# A nanobody against a cAMP-binding domain, mutation by mutation

The surface this nanobody covers takes in an N-terminal helix, several strands and their connecting loops, and a helical stretch nearer the C-terminus. It belongs to a Bacteroidota cAMP-binding domain of the kind found in CRP and in regulatory subunits of cAMP-dependent protein kinases. All structures and binding effects here are computed, not measured.

Target sequence: MIEIIQKALNVYSPVSLQTAETLAGTAEVRVLNCEDFLEQEQQTIKSEFIVLEGIVRGYILNTEGEDVTVNFYVTGNAVTPAIMRGINNKSVYNVQVISDKASVLVFNNTRMEELMPYSADLQQFGNIVLMMDSMRRMEKEVLLLKENAKGKLDWFRKIYPGLENEIQHYYIASYLGITPTSLSRIRANS

Starting nanobody: QLQLVESGGGLVQPGGSLRLSCEASGFSISNYTMGWYRQAPGKQRELVAYIIAVGITDYADSVKGRFTISRDNAKNTVYLQMNSLRPEDTAIYYCAKLLLLQRGVEADYWGKGTPVTVSS

Backbone model:
């Protein structure tokens, strides 16, 4: 368990064995099936998540009740931190497994916040995760405003190499803000 | 659909080396735990080694220090490098897609296996 935690956090920033050991007291590996939720919209936020295996997405329901995919999380990815996925400590997103199965490292959010002031490497880890999540969010914002469908797919393939072949394409179309028909057309021309 | 194809087995003398390969299709190994099991004649199938998606490896005590599991995500292939082979390593070796649990792993899918014989 401790080695798994250290390795997972080291994807973002070096974390000592002592820090990983302390976190192990607040963490678990949760195994989930396809369509299972780690968190649902409007739930009180209790946890932070790192995907160890499988594929997870974040999505919202728009005002017409349509499912809109906002992000994907693959192995090694931290799900958008609690401070950026909630309003008044209520989740804005549904966080759902879309692979057949997933194994997810789950941390108690309150316990992590209590440890943060006393652990420089955990603070640095948190800062790097926030920075990378914010940068990806900015890239997507610019992409959605600037690029046509082909440019959006090109960017997707660069950012998520190989993912296109592992998930249903309607998730990708939703994520890129294009129709499934448009996605099918530009994939055929590639 | 999902397929795991092992290769590289054969006959080898004690002290020799072999490298097993497992090519996966129908999924990307980069997101999952992959591993090797073996089954000697008259014995139960046993876990030999596994590598979780983030790169942590684990080995059965009987092979630790002699066997190395690795992966090449670009080739969608898992390897088992077997050094200092002993007659007790004789078995059919199976590649597996594994599920990472709170403690250890559980096999989800199996390959057909590749035989390894270690004898003079």
């Amino acid at each position: 368990m401790i080695e798994i935690i250290q390795k997972a956090l080291n994807v973002y920033s070096p974390v000592s064995l002592q820090t990983a050991e302390t976190l192990a007291g607040t963490a678990e590996v949760r195994v989930l099936n396809c369509e299972d939720f780690l968190e649902q919209e409007q739930q009180t936020i209790k946890s932070e998540f790192i995907v160890l295996e499988g594929i997870v997405r974040g999505y919202i329901l728009n005002t017409e009740g349509e499912d809109v995919t906002v992000n994907f999380y693959v192995t090694g990815n931290a799900v958008t931190p609690a401070i950026m996925r909630g309003i008044n400590n209520k989740s804005v997103y549904n966080v759902q497994v879309i692979s057949d199965k997933a194994s997810v490292l789950v941390f108690n959010n309150t316990r992590m916040e209590e440890l943060m002031p006393y652990s420089a490497d955990l603070q640095q880890f948190g800062n790097i995760v926030l920075m990378m999540d914010s940068m990806r969010r900015m890239e997507k914002e610019v992409l959605l405003l600037k690029e046509n469908a082909k440019g959006k797919l090109d960017w997707f393939r660069k950012i998520y190499p190989g993912l296109e072949n592992e998930i249903q394409h309607y998730y990708i179309a939703s994520y890129l803000g294009i129709t499934p028909t448009s996605l099918s057309r530009i994939r055929a021309n590639s | 659909q999902l397929q795991l194809v092992e290769s590289g087995g054969g006959l080898v003398q004690p002290g020799g080396s072999l490298r097993l390969s497992c090519e996966a299709s129908g999924f990307s190994i980069s997101n999952y735990t992959m591993g090797w099991y073996r089954q000697a004649p008259g014995k139960q199938r046993e876990l030999v080694a596994y590598i979780i998606a983030v790169g942590i490896t684990d080995y059965a005590d009987s092979v630790k220090g002699r066997f190395t599991i690795s992966r090449d995500n670009a080739k969608n292939t898992v390897y088992l490098q077997m050094n200092s082979l002993r007659p007790e390593d004789t078995a059919i070796y199976y590649c597996a897609k594994l599920l990472l649990l709170q403690r250890g792993v559980e096999a989800d899918y199996w390959g057909k296996g590749t035989p390894v014989t270690v004898s003079s």

Residues are numbered sequentially along each chain, not by an antibody scheme. Each round mutates the current lead, the best design so far, and is compared with it.

## The binding loops: CDR1, CDR2 and CDR3

Round 1. With Y32S in CDR1 and L99F in CDR3 in place, predicted binding falls. Neither the start nor this variant can be placed reliably on the target, so contacts cannot explain the drop, and the two mutations cannot be judged separately.

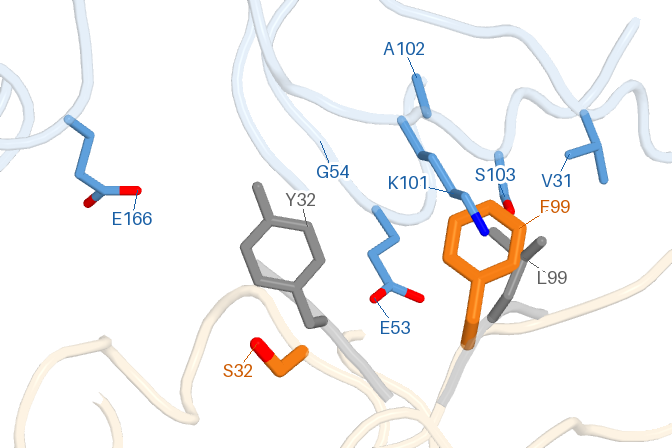
Y32S and L99F near target V31, G54 and K101, with old side chains gray, new ones orange and target residues blue. In every panel, a dashed line is a polar contact in that particular model; the discussion ignores those that don't recur across predictions.

Round 2. If the binder undergoes Y32H, its complex is predicted to form less readily. The pose remains uncertain, but histidine's smaller, more polar ring appears a poor substitute for tyrosine.

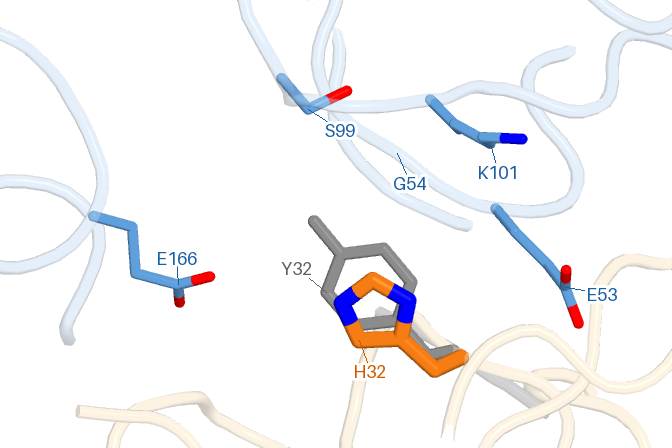
Y32H with target E53, G54 and E166.

Round 3. Computed for L100V in CDR3: essentially unaltered binding. A shorter hydrophobic side chain seems tolerated in this poorly defined complex, and the lead keeps leucine.

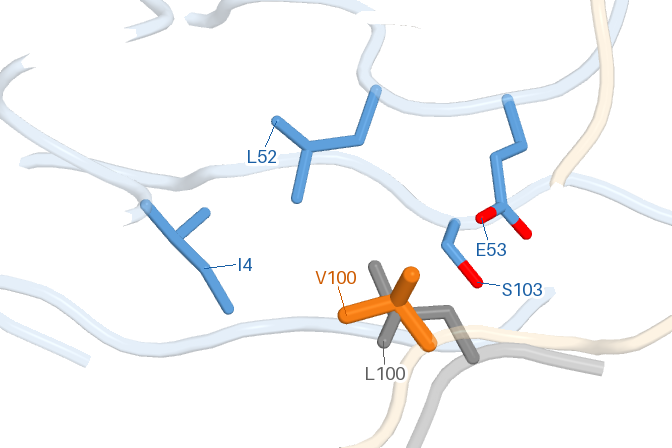
L100V with target I4, L52, E53 and S103.

Round 4. There is reason to expect that I52R in CDR2 makes binding weaker. A long, charged side chain replaces a compact hydrophobic one, though no dependable pose shows what it meets.

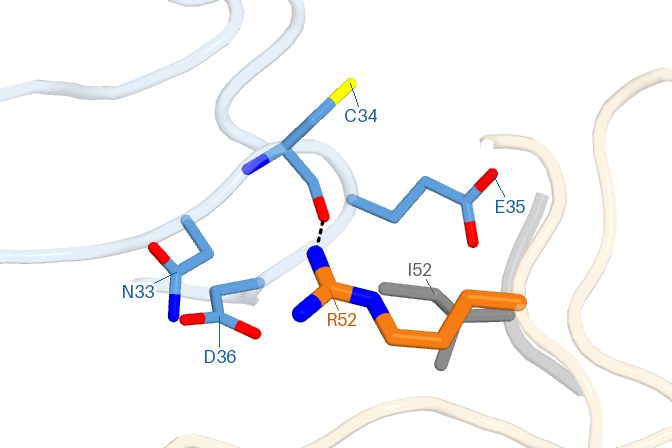
I52R near target N33, C34, E35 and D36, with the old binder laid onto the new pose.

Round 5. The S28T variant, altered in CDR1, seems in the model to bind about as strongly as the current lead. Threonine keeps the hydroxyl and adds a methyl group. The pose is still unresolved, and serine stays.

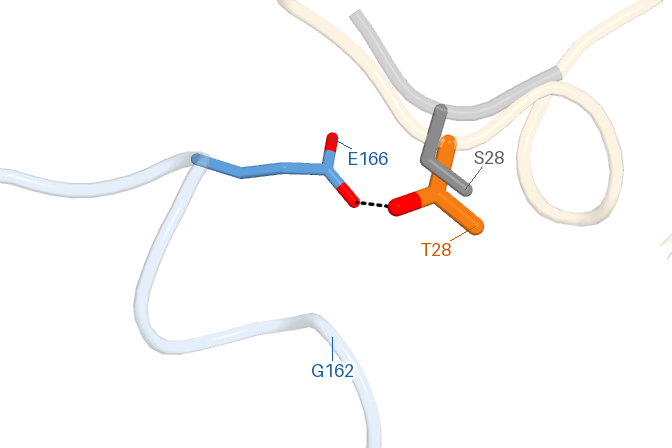
S28T with target G162 and E166.

Round 6. If the binder takes on L98I in CDR3, its engagement is expected to be impaired. Only the branching of the side chain changes, and there are no trustworthy contacts to say why that matters. The start remains the lead.

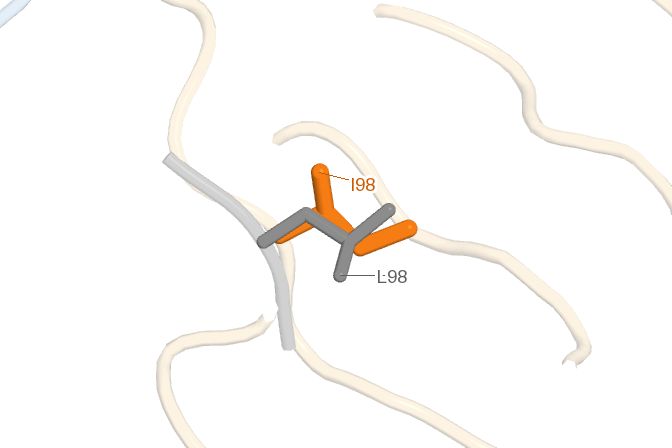
L98I, with no target residue close enough to draw.

## Around CDR2 and the N-terminal helix

Round 7. With V54I in place, predicted binding rises, and this variant becomes the current lead. The complex now has a well-defined pose, in which binder I54 rests against K7 and A8 of the target helix. The extra carbon plausibly improves its reach to alanine and to the hydrocarbon stem of lysine, which offers nonpolar surface despite its charged tip.

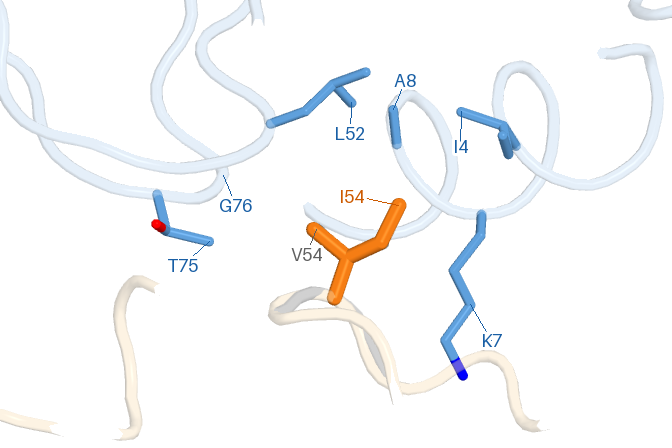
V54I with target I4, K7, A8 and L52.

Round 8. If the binder undergoes I52L together with D108E in CDR3, the modelled complex forms far more readily, and both mutations are carried forward. Where I52 only grazes target I4, leucine packs against it. Binder I54 trades target A8 for target L52, and binder L100 gains packing with target S103.

Binder D108 scarcely reaches target K101, while E108 lies near the like-charged target D100, which is normally unfavorable. Better hydrophobic fit is thus the likelier explanation, although this round isolates neither mutation.

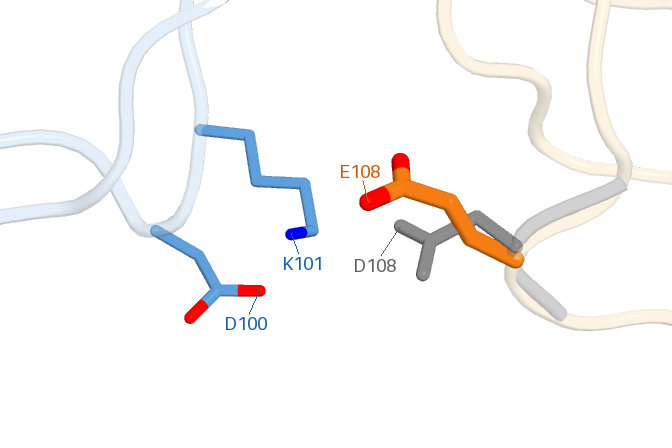
D108E with target D100 and K101.

Round 9. Computed for binder L52V: weaker binding, so leucine stays. Valine makes no lasting contact with the target, I54 returns from target L52 to A8, and L100 loses its packing with S103. Reaching target I4 may therefore help seat the neighboring side chains too.

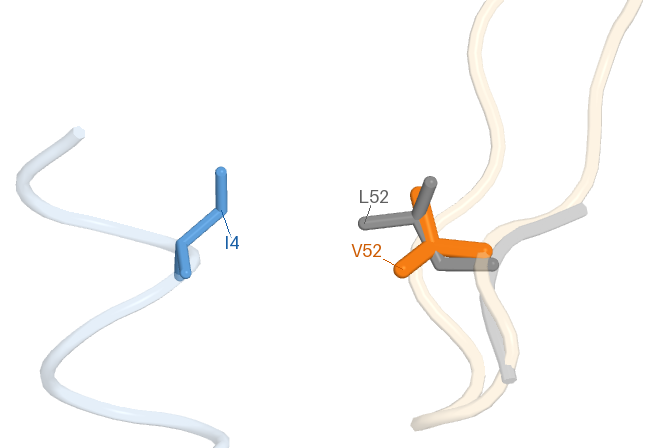
Binder L52V with target I4.

## The target's loops and strands

Round 10. There is reason to expect that N31T in CDR1 makes binding neither stronger nor weaker. Both residues hydrogen-bond through their backbone to target G54 and T75. Threonine gives up asparagine's side-chain bonds to T75, but gains one to target E166 and lies against G54 and I55. The exchange seems to balance, and the lead is unchanged.

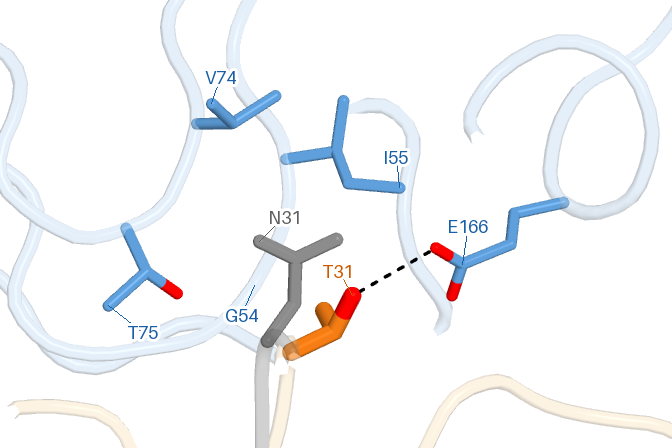
N31T with target G54, I55, T75 and E166.

Round 11. The L99K variant seems, by prediction, to bind far less strongly than the current lead, and is set aside. L99 sits against target V31 and K101, whereas with lysine the binder has no reliable pose. A positive charge probably fits badly between a hydrophobic residue and another lysine.

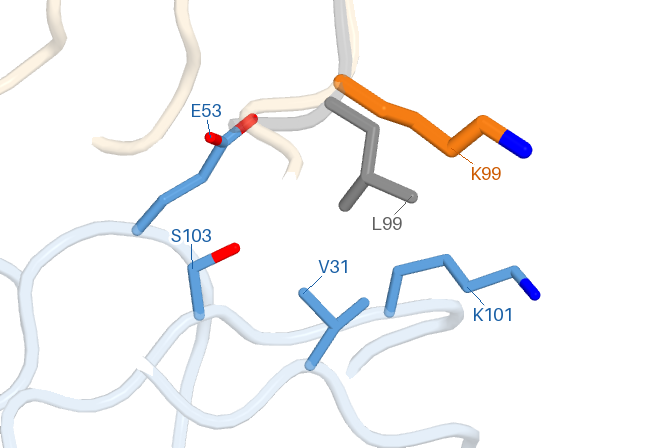
L99K with target V31, E53, K101 and S103.

Round 12. If the binder takes on N31R, its engagement is expected to be enhanced, and the mutation joins the lead. Arginine keeps the backbone bonds to target G54 and T75 while losing asparagine's side-chain bonds to T75. It packs against target I55 and E166, forms a salt bridge with E166, and hydrogen-bonds to the backbone of P161. These additions apparently outweigh the losses, which include the contact between binder S28 and E166.

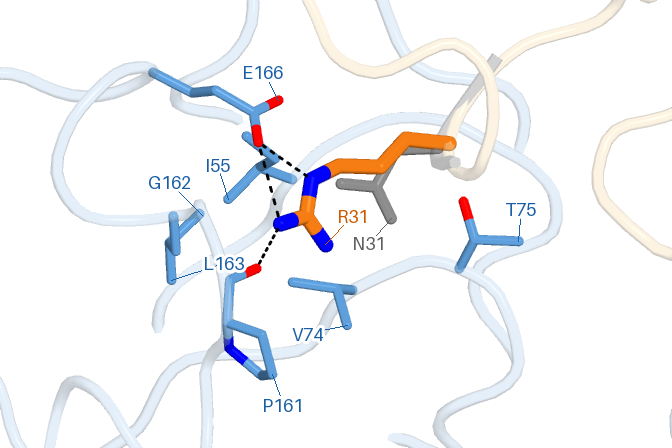
N31R with target I55, T75, P161 and E166.

## Across the patch around target I4, L52 and E53

Round 13. With binder L52S and L100I in place, predicted binding falls, and neither is kept. Serine loses hold of target I4. I100 retains the backbone bonds to target E53 and S103 and the packing with target L52, but leans on I4 and E53 instead of S103.

Elsewhere, binder R31 loses its bond to G54 and its packing with I55 and E166. New hydrogen bonds from binder S28 and Y32 to E166, and contact between L99 and S103, apparently do not compensate. Round 9 makes serine a suspect, but either mutation could contribute.

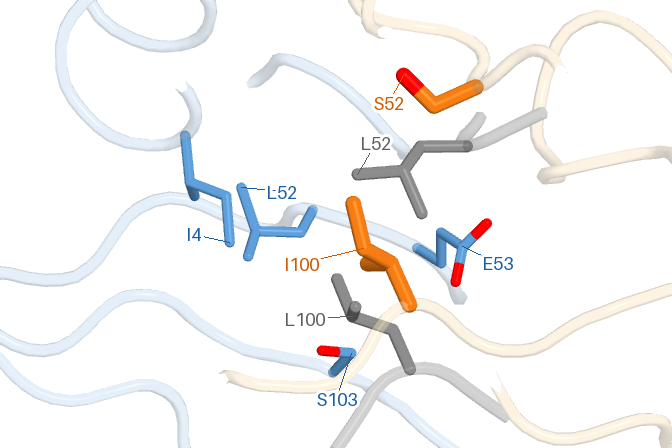
Binder L52S and L100I with target I4, L52, E53 and S103.

Round 14. If the binder undergoes L100K, its complex is predicted to form far less readily, so leucine stays. The backbone bonds to target E53 and S103 survive, but packing with target L52 and S103 disappears, as does a backbone bond from binder T33 to E53. Since valine is tolerated in round 3, albeit in a different lead, nonpolar character may matter more here than exact size.

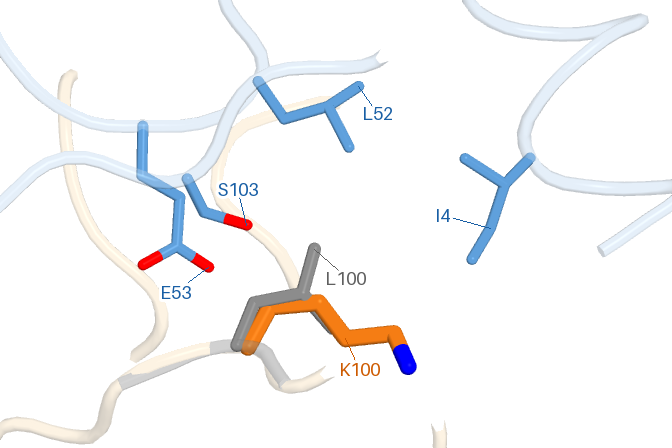
L100K with target I4, L52, E53 and S103.

## Near target E166 and E28

Round 15. Computed for R31K: weaker binding, and arginine is retained. Lysine preserves the salt bridge to target E166 and adds contact with V74, while binder S28 gains a backbone bond to E166. The bond to the backbone of target P161 is lost, however. Arginine's broad guanidinium group can serve several partners at once, which may be why charge alone falls short.

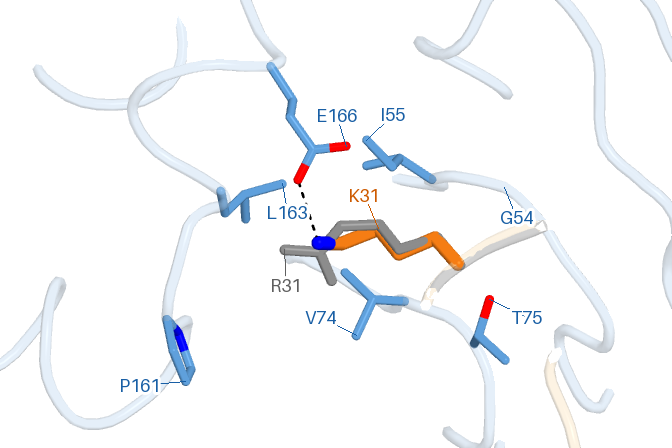
R31K with target V74, P161 and E166.

Round 16. There is reason to expect that R103E in CDR3 leaves binding about level, and it is not adopted. Neither side chain touches the target consistently, which probably explains why even a charge reversal matters so little.

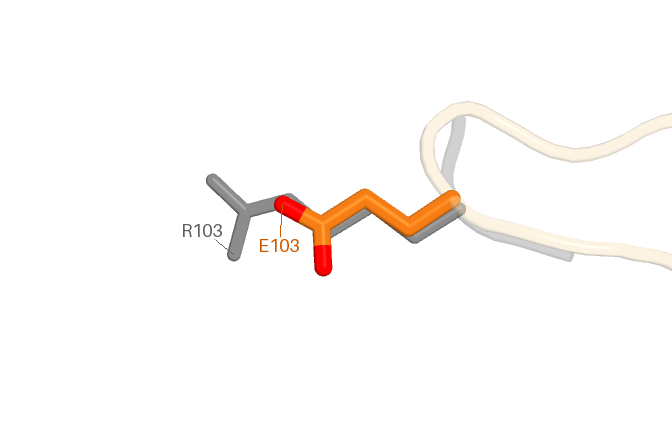
R103E, with no target residue near enough to show.

Round 17. The Q102E variant, also in CDR3, seems in the model to bind about as strongly as the current lead, which keeps glutamine. Q102 rests on target E28 and V29 and hydrogen-bonds to the V29 backbone. Glutamate loses those contacts and brings a negative charge near E28. The contacts would suggest a penalty, so they do not explain this result.

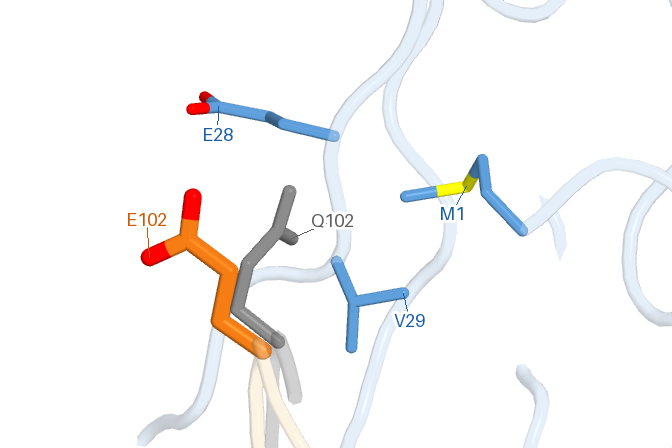
Q102E with target M1, E28 and V29.

## The whole interface

The best design overall is the round 12 variant, carrying N31R, I52L, V54I and D108E. Its predicted binding is far better than that of the start, and its interface is modelled with confidence.

Final sequence: QLQLVESGGGLVQPGGSLRLSCEASGFSISRYTMGWYRQAPGKQRELVAYILAIGITDYADSVKGRFTISRDNAKNTVYLQMNSLRPEDTAIYYCAKLLLLQRGVEAEYWGKGTPVTVSS

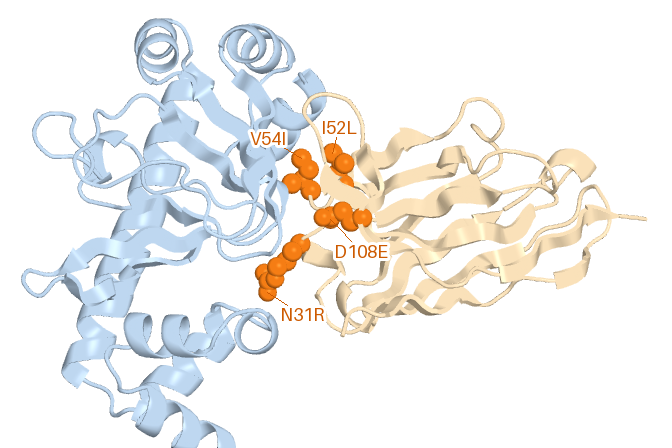
The final complex, with the target pale blue, the binder pale orange and side chains that differ from the start as orange spheres.

Against the target's N-terminal helix, the predictions favor hydrophobic CDR2 side chains with enough reach: leucine at binder position 52 and isoleucine at 54, alongside the untested I56. In CDR3 they favor nonpolar residues at 99, facing target V31 and K101, and at 100, facing target L52 and S103, with leucine suiting both. In CDR1 they favor arginine at 31, which engages both target E166 and the P161 backbone, and tyrosine at 32 against target G54. Binder positions 102 and 103 tolerate glutamate, while the separate value of E108 is unknown.

The predictions argue against lysine at binder positions 99 and 100 above all, and also against short or charged side chains at 52, histidine at 32, isoleucine at 98, and lysine as a substitute for R31.